The target is a translation initiation factor from an Elusimicrobiota bacterium. Its site combines a helical surface with neighbouring loops, one rich in lysine and arginine.

Target sequence: MRDKRAGLVAGAPKKRTQTEPVRVSFRRGGKGSGLTLVEKLPMHPAGKEELLKKFKKRLGVGGTVKLGVLELQGDHRAFVKTELEASGYKVKTIG

Starting nanobody (VHH) sequence: QVQLQESGGGLVQAGGSLRLSCAASGNIRSLILMGWYRQAPGKEREFVAAISRDGNTYYADSVKGRFTISRDNAKNTVYLQMNSLKPEDTAVYYCASEPGNYWGQGTQVTVSS

Structure prediction before any mutation:
Amino acid sequence: MRDKRAGLVAGAPKKRTQTEPVRVSFRRGGKGSGLTLVEKLPMHPAGKEELLKKFKKRLGVGGTVKLGVLELQGDHRAFVKTELEASGYKVKTIG
Amino acid sequence: QVQLQESGGGLVQAGGSLRLSCAASGNIRSLILMGWYRQAPGKEREFVAAISRDGNTYYADSVKGRFTISRDNAKNTVYLQMNSLKPEDTAVYYCASEPGNYWGQGTQVTVSS
């Protein structure tokens, strides 16, 4: 007869700890263009893709995830800061 | 705030199957992704699978073809069907959601040979 061991829940992490705030900045391009950059977002790549889709839909702009950084067309620092803080992230706006 | 509660863990023989459940409650309208991570003793926590609100699925290479993630929107519950289980799948499985980085308490899965 084999030994059986029931699954037992050990203490789980309640929330991933941020070691630094999410950085939200704006990189200027030519002629009034530019990108809002979201860096240090502590989120799996799948989550970053889905968050980008949400932001693009809400703002009606283009964007991409590049090397873990969300890029959104235009200056949307205030919107992004508000959304991320509502989700419980610490955020630092640059600029 | 979001609360996540896992269930369905246990002891199973190699080649067997288990189905994990994760029920979400609280301010769930903000969630865009729910999924599973696992952590075996002495190893880093690793991504297993996730499903978006729109039904897009994501899998770690190590579980593709064996694990299936699904969602019951009426119950705000995500399921992980784990087939063809191997001893290497032994770990504590954690439900997680984004944004906000919410986690459940974990459920133990033990696969014996």

All structures and binding outcomes here are computed, not measured. Numbering runs sequentially along each chain, without an antibody scheme.

Initially, the binder's CDR1 and CDR2 loops meet the target helix bearing Ala46, Glu50 and Leu51, while CDR3 reaches target Arg16, Met43, Ser87 and Tyr89. Each design mutates the best binder so far, called the reference, and is compared with it.

For Leu33→Val with Gly100→Ser, the predicted outcome is a loss of affinity. In CDR1, the shorter Val33 still touches target Ala46. In CDR3, Ser100 keeps the backbone hydrogen bond to target Tyr89 and adds one to Arg16. However, the pose shifts, and the loss of framework packing against target Pro13 and Lys15 may outweigh the gains.

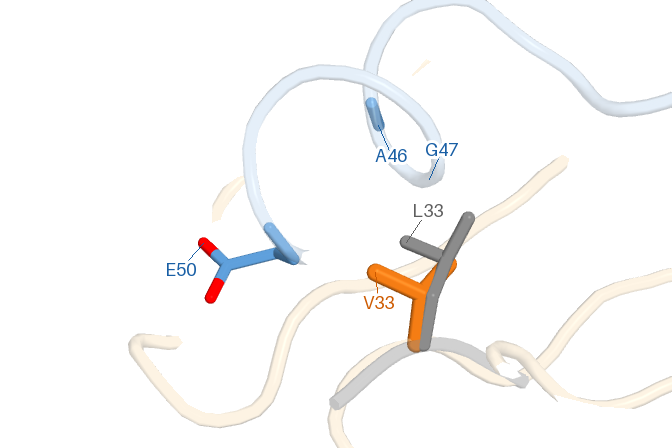
Leu33→Val near target Ala46 and Glu50, with the old binder overlaid on the new pose (old side chain gray, new orange, target blue). In every panel, a dashed line is a polar contact in that particular model; the text counts only contacts that most of the models share.

With Ser52→Tyr and Pro99→Asn applied, predicted binding is greatly reduced. In the reference, CDR2 Ser52 rests against target Glu50, and CDR3 Pro99 against target Ser87 and Tyr89. The variant has no reliable pose; crowding by tyrosine or loss of the proline ring could be responsible.

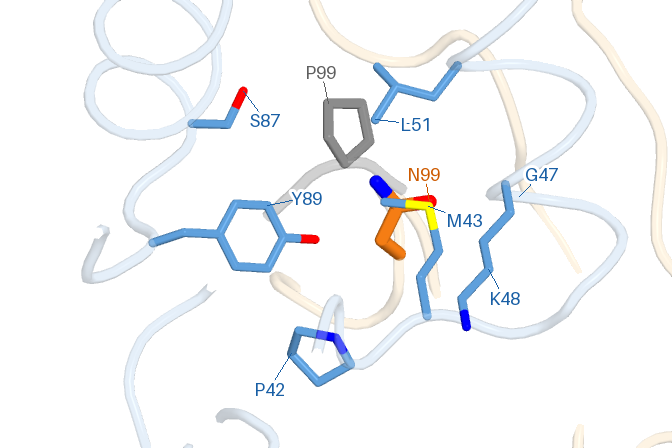
Pro99→Asn, overlaid on the earlier pose, near target Ser87 and Tyr89.

Tyr58→Phe with Tyr102→Arg is expected to leave the binder holding less tightly. In CDR2, Phe58 still meets target Ala46 but lacks the hydroxyl that bonds to Glu50. CDR3 residue 102, previously grazing target Ser87, now puts a positive charge beside target Lys15 in a shifted pose. Either change could hurt, despite new polar contacts elsewhere.

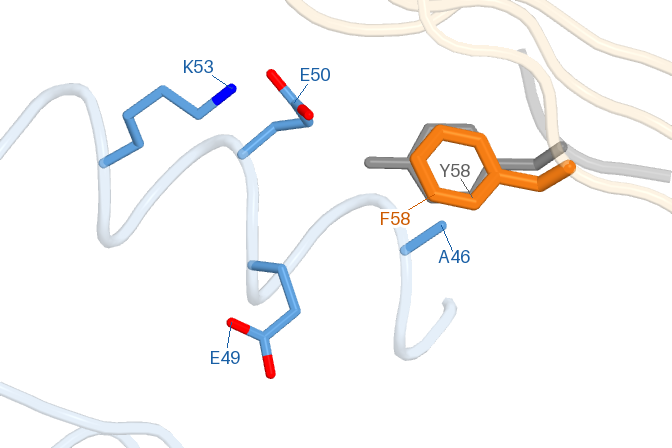
Tyr58→Phe near target Ala46 and Glu50.

For Ser30→Ile with Asp54→Gly, the prediction is essentially unchanged affinity. Neither residue at CDR1 position 30 steadily contacts the target. Gly54 removes a CDR2 negative charge near target Glu50 but forms no lasting contact, and binder Trp103 leaves target Lys15. The reference stands.

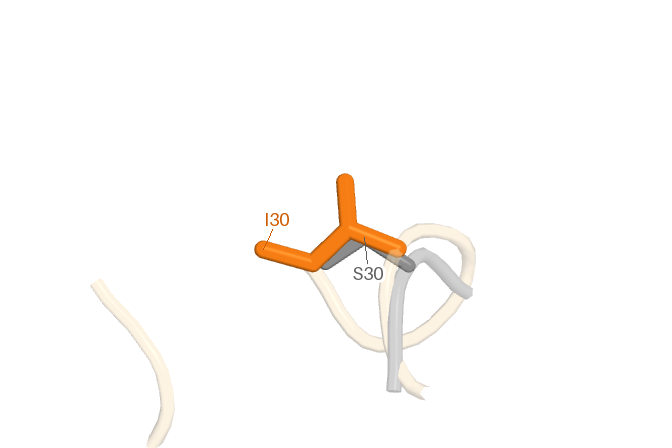
Ser30→Ile, with no target residue close enough to draw.

With Ser52→Ala and Tyr102→Val, predicted binding is enhanced. Ala52 packs against target Glu50 as serine did, suggesting the hydroxyl is dispensable, while Val102 gives up a marginal contact with target Ser87. Binder Asp54 gains a salt bridge to target Lys53. The mutations' contributions are not separated here, and both enter the reference.

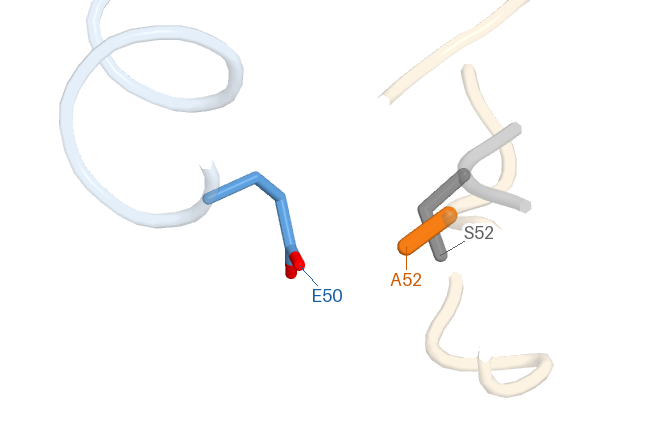
Ser52→Ala beside target Glu50.

Tyr58→Trp with Pro99→Thr is expected to make binding far weaker. The pair alters both the tyrosine that engages target Ala46 and Glu50 and the proline lying against target Ser87 and Tyr89. No dependable pose emerges, though tryptophan's larger ring plausibly cannot reproduce tyrosine's hydrogen-bond geometry.

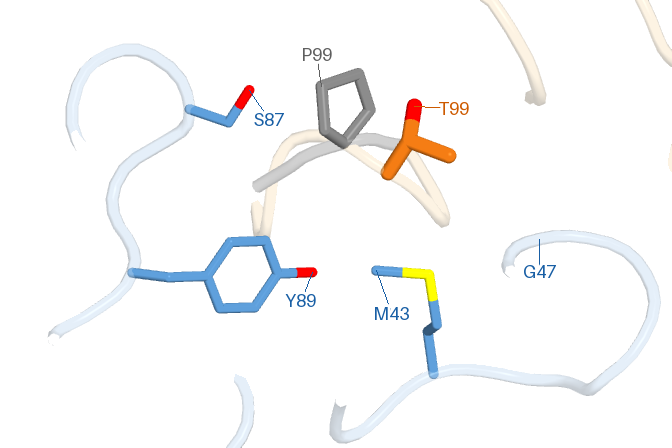
Pro99→Thr near target Ser87 and Tyr89.

For Leu33→Asn with Gly100→Tyr, the computed outcome is a large loss of affinity. A polar amide replaces the leucine covering target Ala46, and a bulky ring appears where the binder's backbone bonds to target Tyr89. Either could disrupt the fit, but the variant's placement is uncertain.

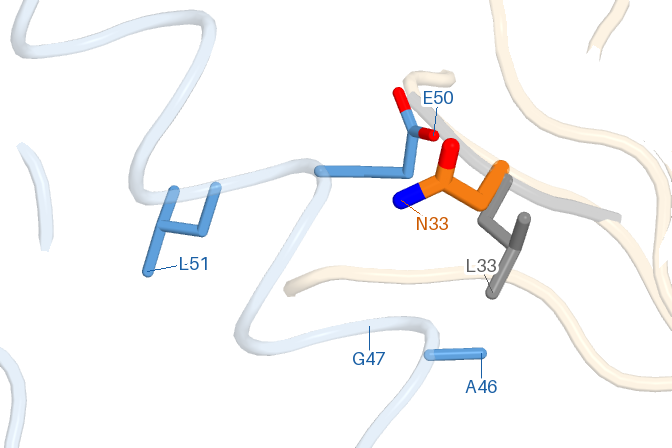
Leu33→Asn, overlaid on the earlier pose, near target Ala46.

With Leu33→Phe and Gly100→Arg applied, modelled binding is sharply reduced. The contacts with target Ala46 and Tyr89 can no longer be assigned. Phenylalanine stays hydrophobic but may be too large, and arginine may be repelled by the target's basic loop.

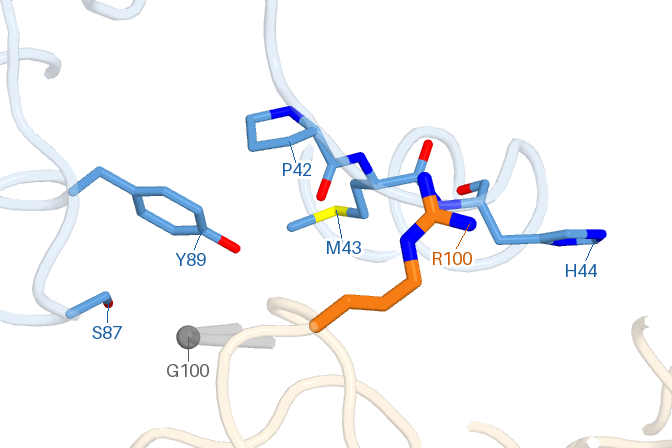
Gly100→Arg, overlaid on the earlier pose, near target Met43 and Tyr89.

Ile32→Pro with Asp54→Ser is predicted to loosen binding greatly. Reference Ile32, in CDR1, lies against target Glu50 and Leu51, while binder Asp54 pairs with target Lys53. Proline may distort the loop and serine cannot form that salt bridge, but no trustworthy pose distinguishes these explanations.

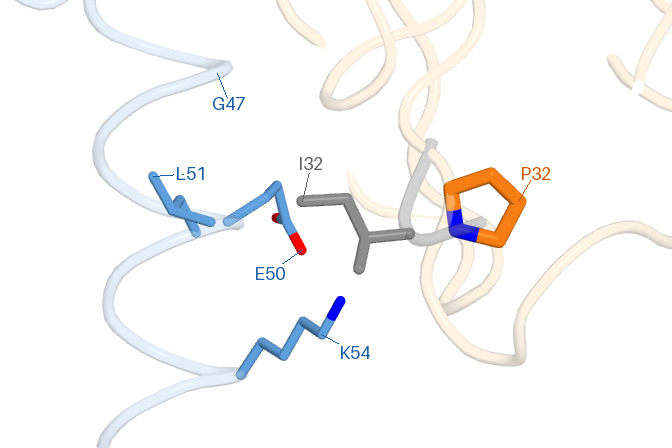
Ile32→Pro near target Glu50 and Leu51.

For Pro99→Ala alone, the predicted outcome is a large loss of affinity. The binder no longer docks convincingly. Proline's ring probably matters both for packing against target Ser87 and Tyr89 and for restraining CDR3, which also fits the designs containing asparagine or threonine here.

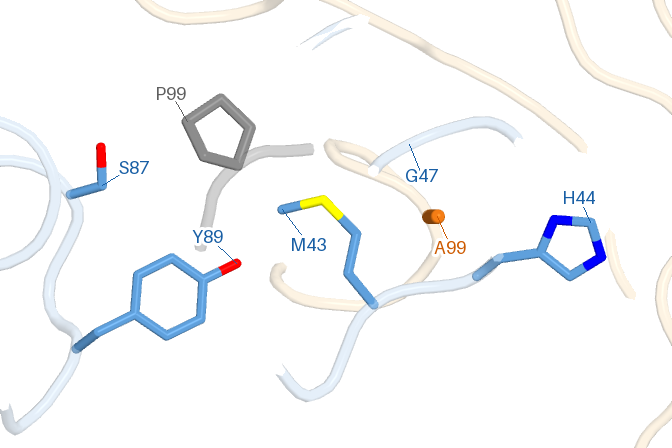
Pro99→Ala, overlaid on the earlier pose, near target Ser87 and Tyr89.

With Asn101→Gly in CDR3, computed binding is enhanced. Asparagine only brushes target Lys15, Arg16 and Tyr89, whereas glycine forms a backbone-to-backbone hydrogen bond with Arg16. Removing the side chain probably lets the main chains approach each other. This design becomes the reference.

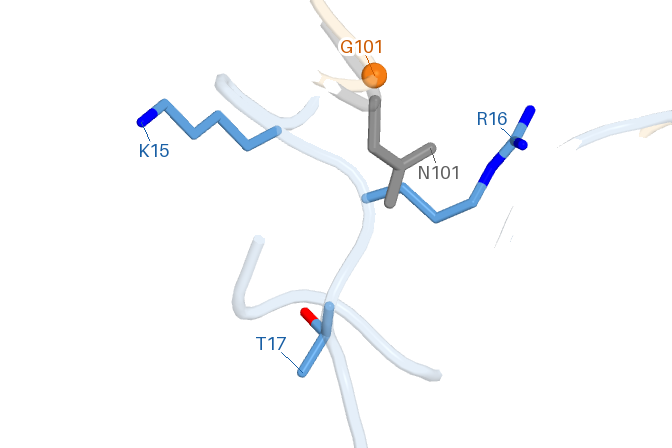
Asn101→Gly near target Lys15 and Arg16.

Asn56→Gly with Tyr58→Leu is expected to leave the binder far less tightly bound. Its position is unresolved. CDR2 Asn56 only skims target Glu50 and Lys53 in the reference, whereas binder Tyr58 supplies packing and a hydrogen bond. Leucine is thus the likelier cause, although the pair does not isolate it.

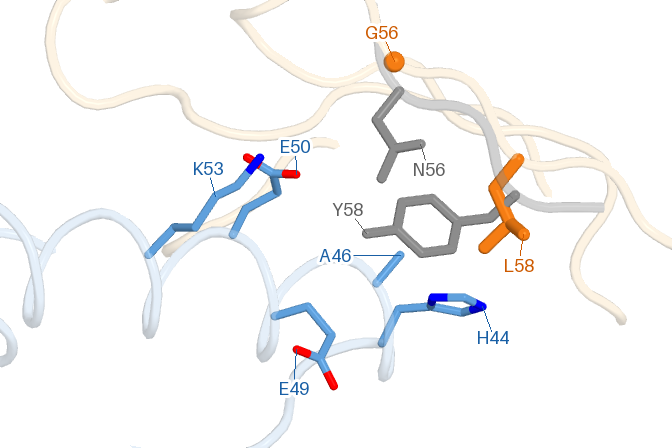
Asn56→Gly and Tyr58→Leu near target Ala46, Glu50 and Lys53.

For the reversion Val102→Tyr, predicted affinity is about the same. Valine scarcely reaches target Lys14; tyrosine lies against target Lys15 as the pose shifts. The added packing brings no evident benefit, and the reference keeps valine.

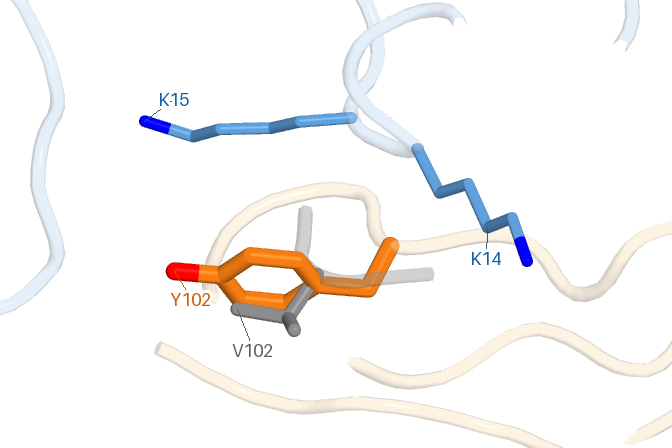
Val102→Tyr near target Lys14 and Lys15.

With Tyr58→Asn alone, predicted binding is greatly reduced. No credible pose remains. Asparagine can form hydrogen bonds, but is probably too short to cover target Ala46 and reach Glu50 as tyrosine does.

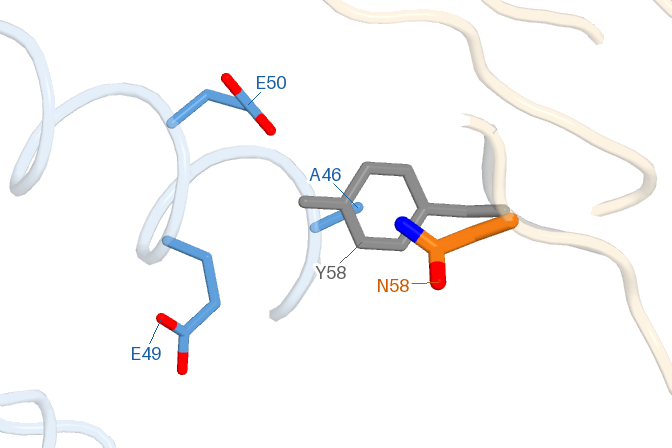
Tyr58→Asn, overlaid on the earlier pose, near target Ala46 and Glu50.

Gly100→Asp with Val102→Tyr is predicted to tighten binding. The pose shifts: residue 100 moves its backbone hydrogen bond from target Tyr89 to Lys15, against which binder Tyr102 also packs. Target Tyr89 now bonds to the binder's Pro99 backbone instead of Glu98. Since Val102→Tyr alone is neutral, aspartate appears decisive, perhaps together with tyrosine, and its charge plausibly suits the basic loop. Both mutations join the reference.

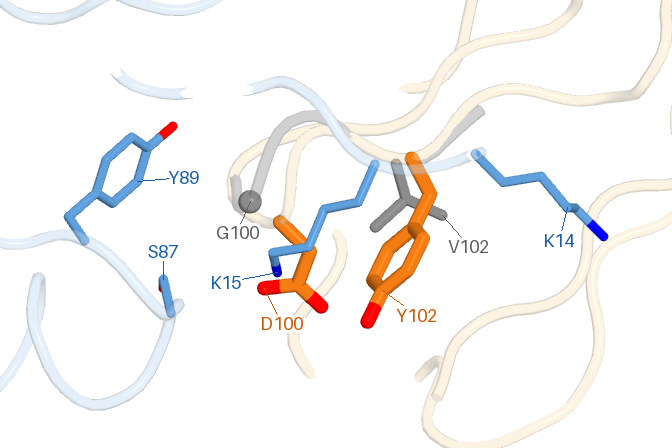
Gly100→Asp and Val102→Tyr near target Lys14, Lys15 and Tyr89.

For Arg53→Ser in CDR2, the computed outcome is no appreciable change in affinity. Neither side chain engages the target consistently, which probably explains the indifference. The reference retains arginine.

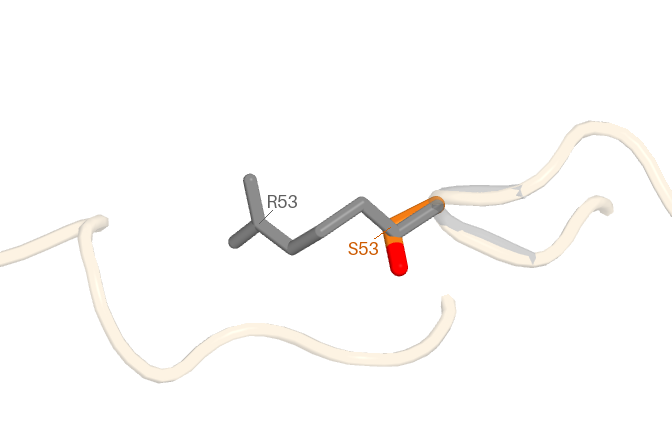
Arg53→Ser, with the old binder overlaid on the new pose and no target residue near enough to draw.

With Tyr58→Phe and Gly101→Lys applied, modelled binding is much reduced. The pose is indeterminate. Phenylalanine cannot keep the hydrogen bond to target Glu50, while lysine adds bulk and positive charge where glycine pairs with target Arg16; both may contribute.

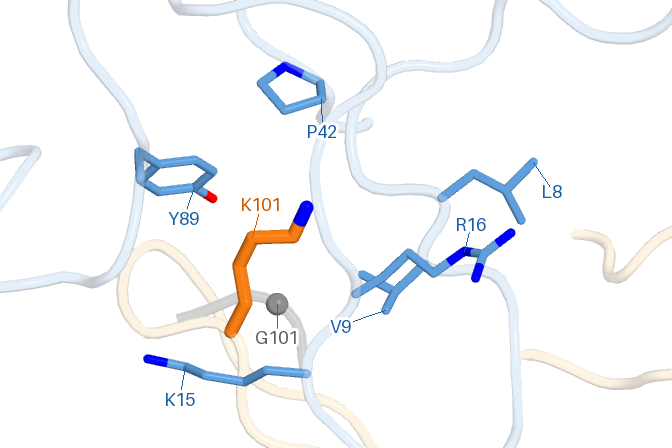
Gly101→Lys near target Lys15 and Arg16.

Glu98→Gln with Asp100→His is expected to weaken binding severely. In the reference, CDR3 Glu98 forms a salt bridge with target Arg16, and binder Asp100 a backbone hydrogen bond with target Lys15. The variant cannot be placed reliably, but removing both acids plausibly erases the attraction to this loop.

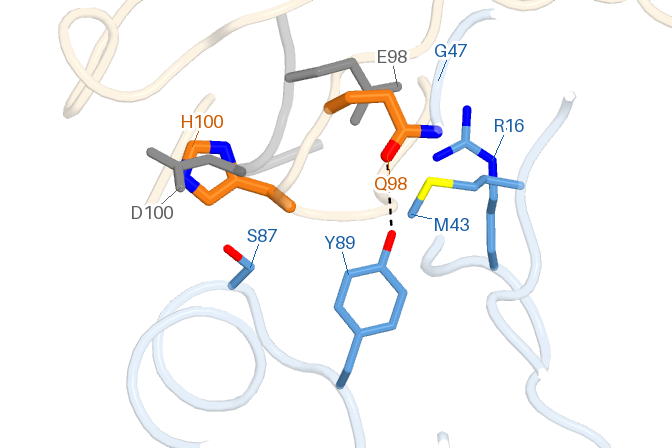
Glu98→Gln and Asp100→His near target Arg16 and Tyr89.

The best design overall carries Ser52→Ala, Gly100→Asp and Asn101→Gly, with Tyr102 restored. It has a confidently modelled interface and is predicted to bind far better than the starting nanobody.

Final sequence: QVQLQESGGGLVQAGGSLRLSCAASGNIRSLILMGWYRQAPGKEREFVAAIARDGNTYYADSVKGRFTISRDNAKNTVYLQMNSLKPEDTAVYYCASEPDGYWGQGTQVTVSS

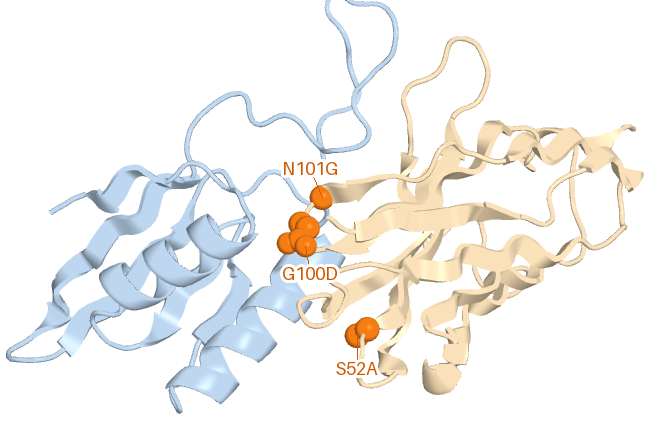
The final complex, with the target pale blue, the binder pale orange and side chains differing from the start as orange spheres.

Against the target helix spanning Ala46 to Lys53, the predictions favor a binder with hydrophobic Ile32 and Leu33, a small residue at 52, and Asp54 to pair with target Lys53, although these positions are varied only in paired mutations. Binder Asn56 and Tyr58 hydrogen-bond to target Glu50, and the tyrosine appears to need both ring and hydroxyl. Beside target Ser87 and Tyr89, the binder's Pro99 is strongly preferred.

Along the target's Lys14–Arg16 loop, the predictions favor an acidic, close-fitting CDR3: Glu98 and Asp100 for complementary charge, Gly101 for backbone pairing, and the adjoining framework Trp103 to extend that pairing. Binder positions 30 and 53 appear tolerant, and 102 accepts valine or tyrosine. The changes to avoid are replacing Tyr58 or Pro99 and, less certainly, removing the CDR3 acids or placing positive side chains opposite the basic loop.